The target was proteasome assembly chaperone 4 from Clupeocephala.

Target sequence: MNMENGACSGQSAVEAIGVHDFSEKLLEQVVHFHVMKLTGGFFLWVGASPVLSNLAVSMNSKFDSMPLSTLVLGDSSDTTPNSLAQRLTKKTKKQVFVSYNLPVTDSNLTLLVENRIRKEMELHPDKF

Starting minibinder: GKKRKLSKEDIEAFRRFGESFAEALDAYFELAKSASSSSSPPSSSSFLFAFLSLSKEELERLRDAFREAFEDIIEAFQ

This is the structural model for those sequences.
Amino acid sequence: MNMENGACSGQSAVEAIGVHDFSEKLLEQVVHFHVMKLTGGFFLWVGASPVLSNLAVSMNSKFDSMPLSTLVLGDSSDTTPNSLAQRLTKKTKKQVFVSYNLPVTDSNLTLLVENRIRKEMELHPDKF
Amino acid sequence: GKKRKLSKEDIEAFRRFGESFAEALDAYFELAKSASSSSSPPSSSSFLFAFLSLSKEELERLRDAFREAFEDIIEAFQ
């Protein structure tokens, strides 16, 4: 029996958004990934705790072979969210928001994170 | 003239993308309000909200900061 629920207008809007969650233990830390499929691209959140410390956006330009990127929120001295967003835009040809919420002092973790994202894109391309 | 340009099509695609994200943030904000008023323990599927359970103030700041940043980006590349 299909019934409409008048109290779930917020849930209906979220259900219309394509969301995809996954996690992986990388080194000694469980890393969580949250993807929201958007019009013309996606949002990716990466973290180990419920923190949103930064947000970068990246997009292609007809006039530039490198994707454009800017920081919407966060510390401009931390270029990790911008760089990740640019690389994902280059791979997918899509507009990308990235929020990266892991310690930036571990370059091995950052590399493993990016490899895990790329793996997920190959496994479930419809979720990006 | 402009030093660096987006085509009209790029600008419109970027605007639609930004609007889509703003709508998604609004939807998450409404869901977070609804979940916090629930007395039922969350299932494993509510794990998403634990990792994105920003305060109402943090979500509003993100939404507002995003809208301002997008207008600035559009103006810079017109």

All structures and changes in binding were predicted by computation, and none was confirmed by measurement.

The first round replaced F with V at position 66, in the binder's third helix, where F66 packed on target F97. Predicted verdict: equivalent binder. V66 touched both target V72 and F97, suggesting that an aromatic ring was dispensable here. The starting design remained the parent.

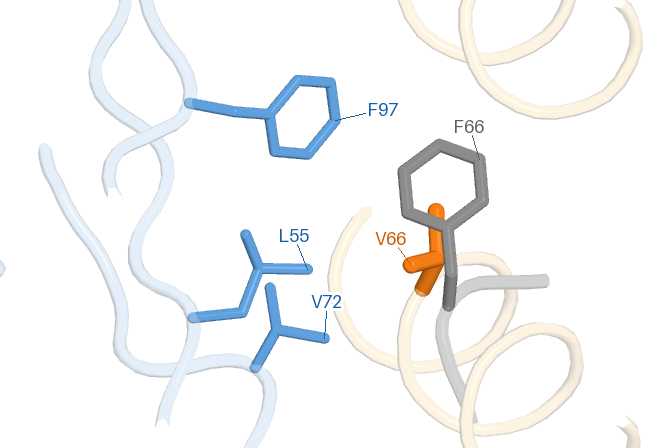
F to V at position 66 near target L55, V72 and F97, with the old side chain gray, the new one orange and the target's residues blue. Here and below, any dashes link polar atoms that lie close in one sampled model; only those that persist from model to model count as bonds in the text.

Round 2 was F to L at position 47, in the second helix, where F47 rested on target H32. Predicted binding was judged better than the parent's. L47 met target H34 and W45 instead, while binder Y28 lost its hydrogen bond to H34 and reached target V14. The smaller leucine may have let this helix settle differently. This variant became the parent.

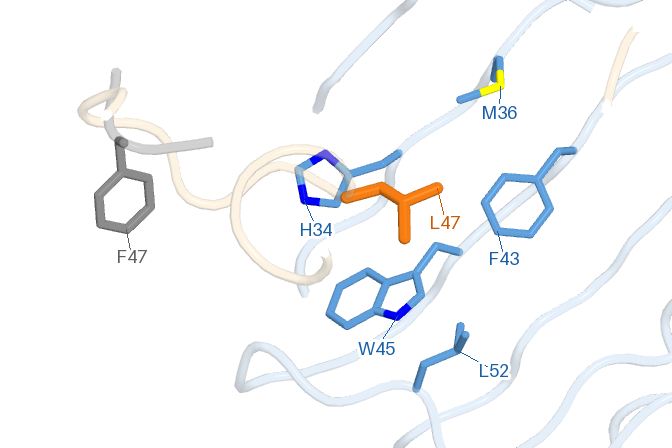
F to L at position 47 near target H34 and W45, with the old binder overlaid on the new pose.

Round 3 was Y to K at position 28, in the first helix. Y28 lay against target V14, I17 and M36. The variant looked like a worse binder in the prediction and was dropped. K28 kept I17 and M36 but lost V14; a slender, charged side chain probably covered this nonpolar patch less well than a ring.

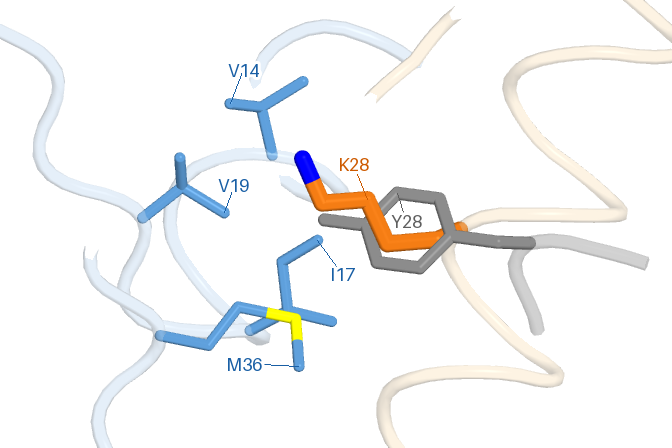
Y to K at position 28 near target V14, I17 and M36.

Round 4 was D to N at position 10, in the first helix, where D10 hydrogen-bonded to the backbone of target K62. The replacement undermined the modelled interaction and was not kept. N10 retained the bond, so losing a negative charge near the lysine may have mattered, although some packing elsewhere also disappeared.

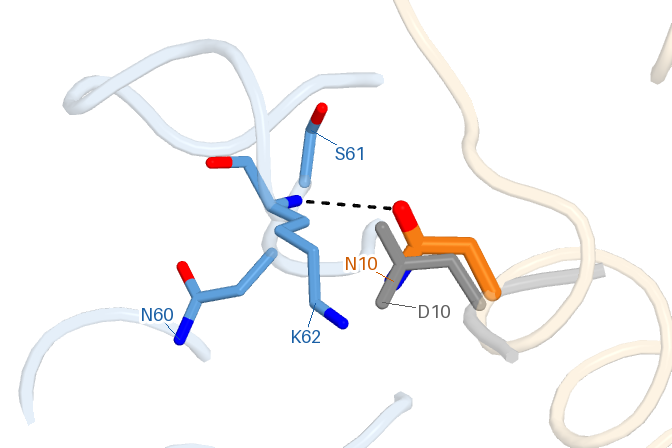
D to N at position 10 near target S61 and K62.

Round 5 was L to V at position 6, in the binder's opening loop. L6 packed on target M59, S61 and L68. Predicted verdict: improved binder. V6 kept M59 and S61, and binder F14, S53 and F77 gained packing on target Q95, P50 and V57, respectively. The shorter side chain may have allowed closer seating, though its own contacts did not explain the gain. This variant became the parent.

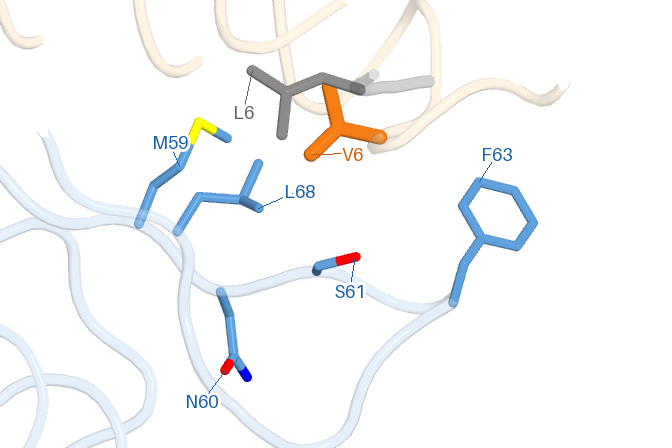
L to V at position 6 near target M59, S61 and L68.

Round 6 was S to L at position 20, in the first helix. S20 touched target L38 and T39 and hydrogen-bonded to the T39 backbone. Computed binding was judged far worse, and the parent stood. No reliable pose emerged. Leucine lacked the hydroxyl and was plausibly too bulky for the site.

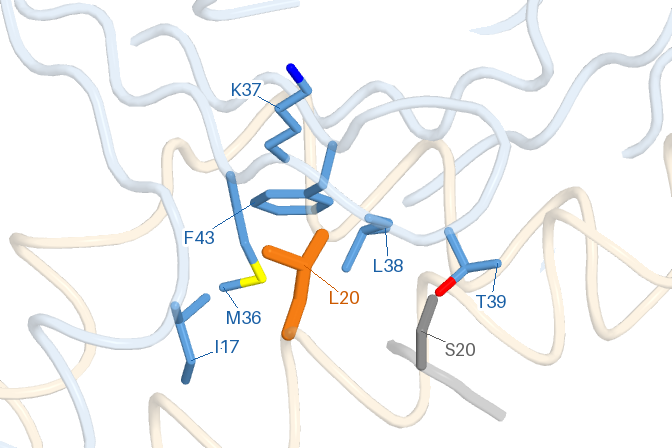
S to L at position 20 near target L38 and T39, with the variant overlaid on the parent's pose.

Round 7 tried S to E at position 20, again replacing the serine bonded to target T39. This variant looked like a far worse binder in the prediction and was discarded. It could not be placed with confidence, hinting that polarity could not make up for extra size.

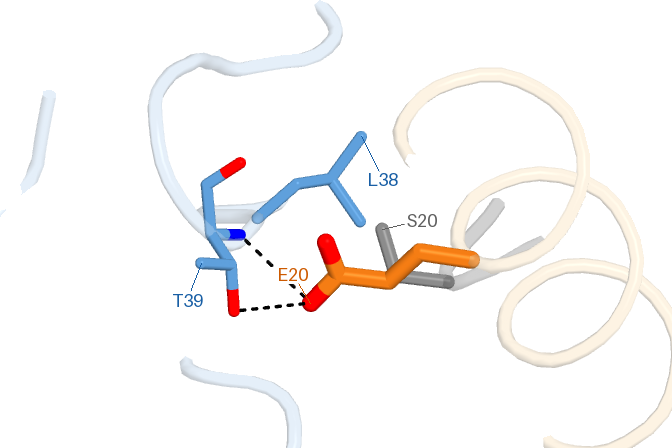
S to E at position 20 near target L38 and T39.

Round 8 was K to R at position 5, in the opening loop. K5 touched target L68 and hydrogen-bonded through its backbone to target S61. The modelled interaction was essentially undisturbed, and the parent stayed. R5 made the same contacts, as might be expected of a backbone bond and a similarly long, positive side chain.

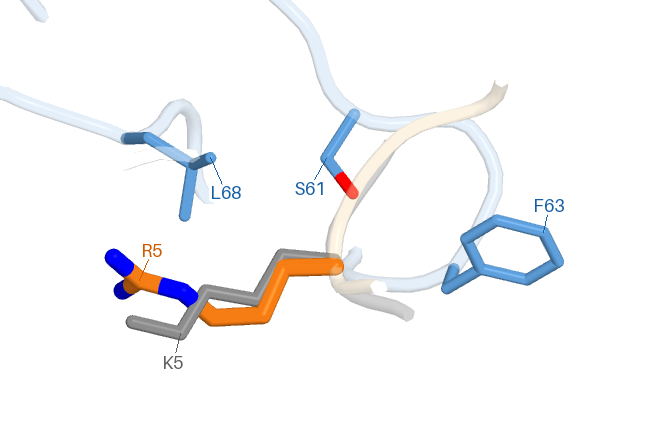
K to R at position 5 near target S61 and L68.

Round 9 was D to Y at position 10. In this parent, D10 only grazed target M59 and K62. Predicted verdict: severely impaired binder. The variant had no dependable pose and was dropped. Tyrosine removed the charge, as asparagine had, and its ring may also have crowded the target's loop.

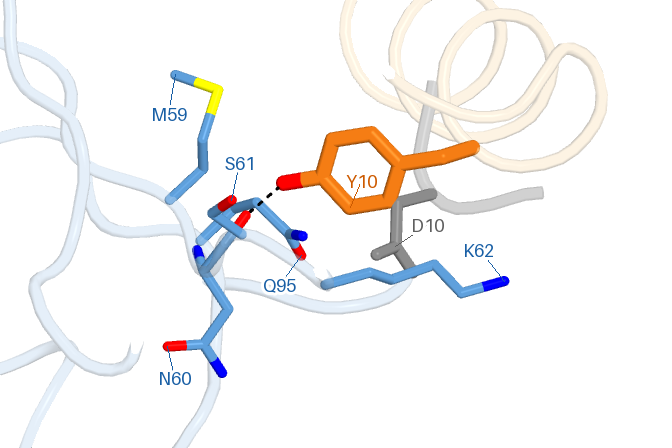
D to Y at position 10 near target M59, S61 and K62.

Round 10 was F to Y at position 51, in the second helix, where F51 packed on target H34, M36 and F43. Predicted binding was judged equivalent, so the parent was retained. Y51 lay on target W45, S49 and P50 instead, suggesting that this helix had more than one comparable way to sit.

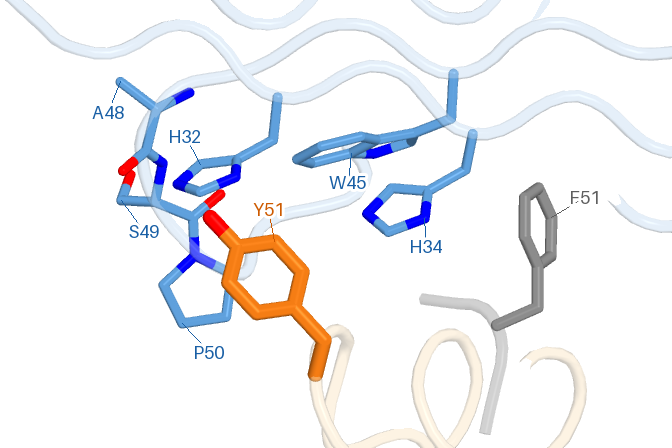
F to Y at position 51 near target W45, S49 and P50, with the old binder overlaid on the new pose.

Round 11 was F to L at position 17, in the first helix. F17 nestled among target L38, G41, F42, Q95, V96 and F97. In the prediction the variant looked like a far worse binder, and it was set aside. Its placement was uncertain; leucine probably could not fill the space occupied by the broad ring.

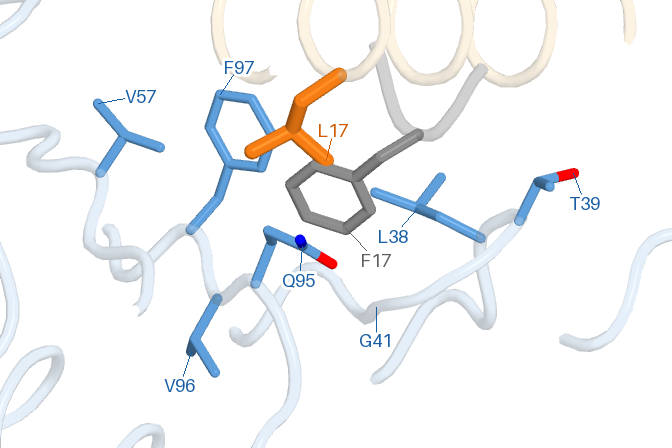
F to L at position 17 near target L38, G41, Q95 and F97.

Round 12 was F to L at position 21, one helical turn along, where F21 contacted target L38, F43, L55 and F97. The replacement weakened the modelled interaction and was not kept. L21 held L38 and F97 but lost F43 and L55, apparently lacking the reach to span this hydrophobic surface.

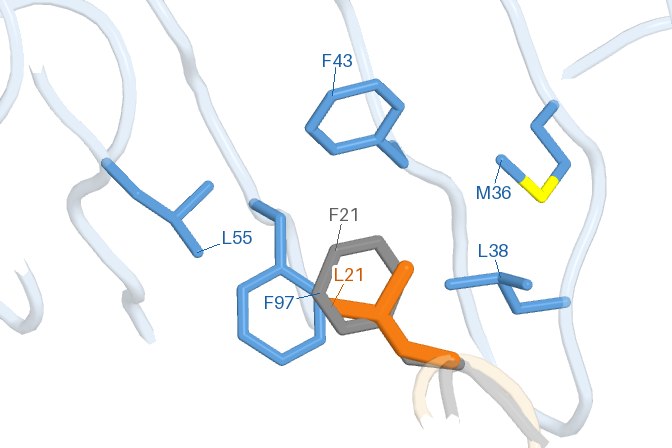
F to L at position 21 near target L38, F43, L55 and F97.

Round 13 was A to S at position 27, in the first helix, where A27 brushed target V14 and I17. Predicted verdict: impaired binder. S27 packed on I17, while binder Y28 lost target V14. A hydroxyl may have suited these nonpolar neighbours poorly, and serine generally favors helices less than alanine. The parent stood.

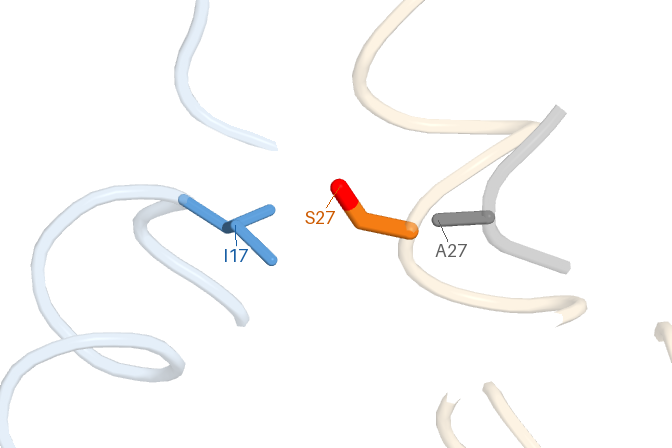
A to S at position 27 near target I17.

Round 14 was F to M at position 17, replacing the ring that sat between target L38 and F97. Computed binding was judged far worse, and F17 was retained. M17 kept most of the same neighbours, losing target F42 and adding T39. Together with the leucine result, this suggested that the site needed a flat aromatic shape as well as hydrophobicity.

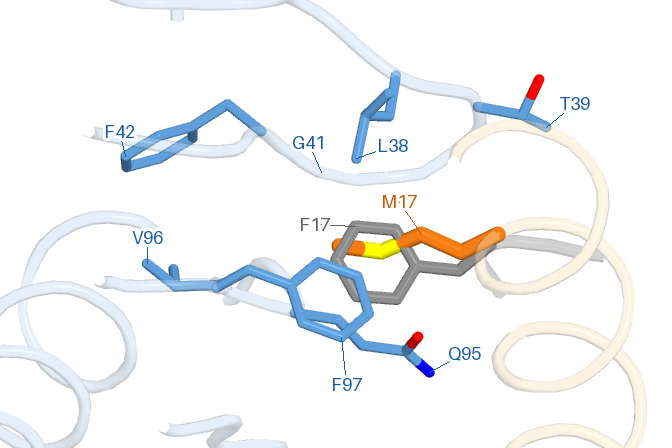
F to M at position 17 near target L38, T39, F42 and F97.

Round 15 was D to E at position 10, where D10 made only glancing contact with target M59 and K62. The variant looked like a better binder in the prediction. E10 packed on target S61 and K62 and hydrogen-bonded to the K62 backbone. Unlike asparagine or tyrosine, glutamate preserved the charge, and its extra methylene probably brought the loop within reach. This variant became the parent.

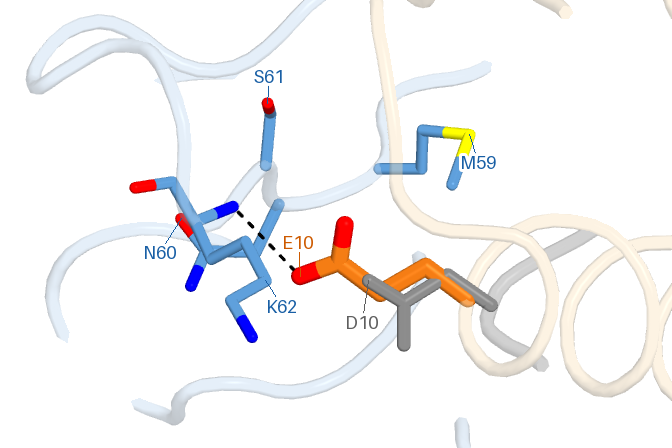
D to E at position 10 near target S61 and K62.

Round 16 repeated S to E at position 20 on the new parent, where S20 still touched target L38 and bonded to the T39 backbone. The modelled interaction was severely undermined, and the variant was dropped. This time E20 kept those contacts and added another hydrogen bond to T39, while binder L31 lost target V14. The contacts did not explain so large a decline; accommodating a longer, charged side chain may have been costly.

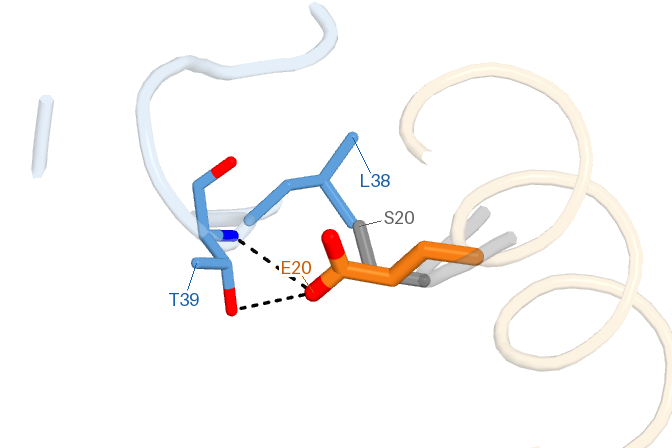
S to E at position 20 near target L38 and T39.

Round 17 was R to M at position 4, in the opening loop, where R4 scarcely touched target F63. Predicted verdict: impaired binder. M4 only skimmed target L68, and binder F77 lost target S69 and T70. The loss of positive charge may have contributed, but the sparse local contacts left the cause unclear. The parent was kept.

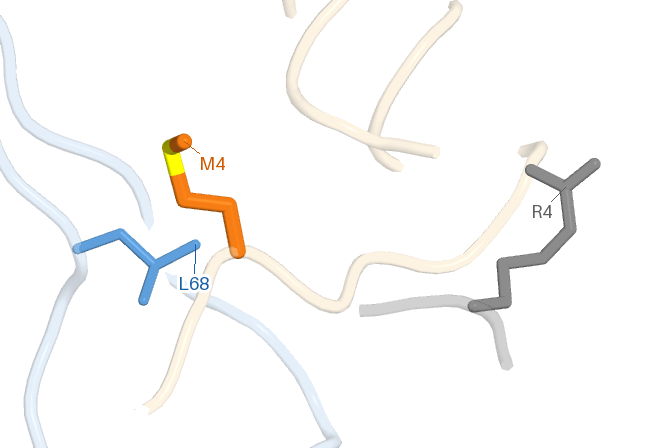
R to M at position 4 near target L68, with the old binder overlaid on the new pose.

The best design came from round 15 and carried F to L at position 47, L to V at position 6 and D to E at position 10. It had a confidently modelled interface and was predicted to bind far better than the starting design.

Final sequence: GKKRKVSKEEIEAFRRFGESFAEALDAYFELAKSASSSSSPPSSSSLLFAFLSLSKEELERLRDAFREAFEDIIEAFQ

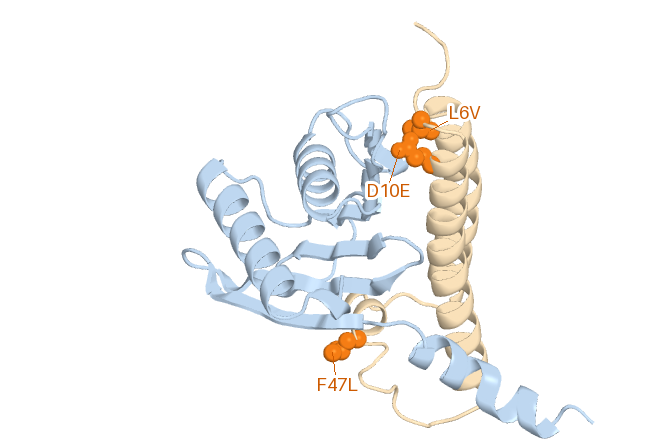
The final complex, with the target pale blue, the binder pale orange and the side chains that differ from the start as orange spheres.

Overall, the predictions favored an interface carried by the binder's first helix: phenylalanines at 17 and 21 against the surface around target L38 and F97, a small serine at 20 bonded to the target T39 backbone, and alanine at 27 and tyrosine at 28 by the nonpolar patch around target V14. Near target M59 to K62, they favored a compact valine at binder position 6 and a long acidic side chain at 10. Leucine was preferred to phenylalanine at binder position 47, although its direct contacts did not persist in the final model. Binder positions 5, 51 and 66 tolerated the replacements tried. The predictions argued most strongly against losing the ring at 17, enlarging 20 or putting tyrosine at 10, and also against shrinking 21, introducing serine at 27 or lysine at 28, and removing the charge at 4 or 10.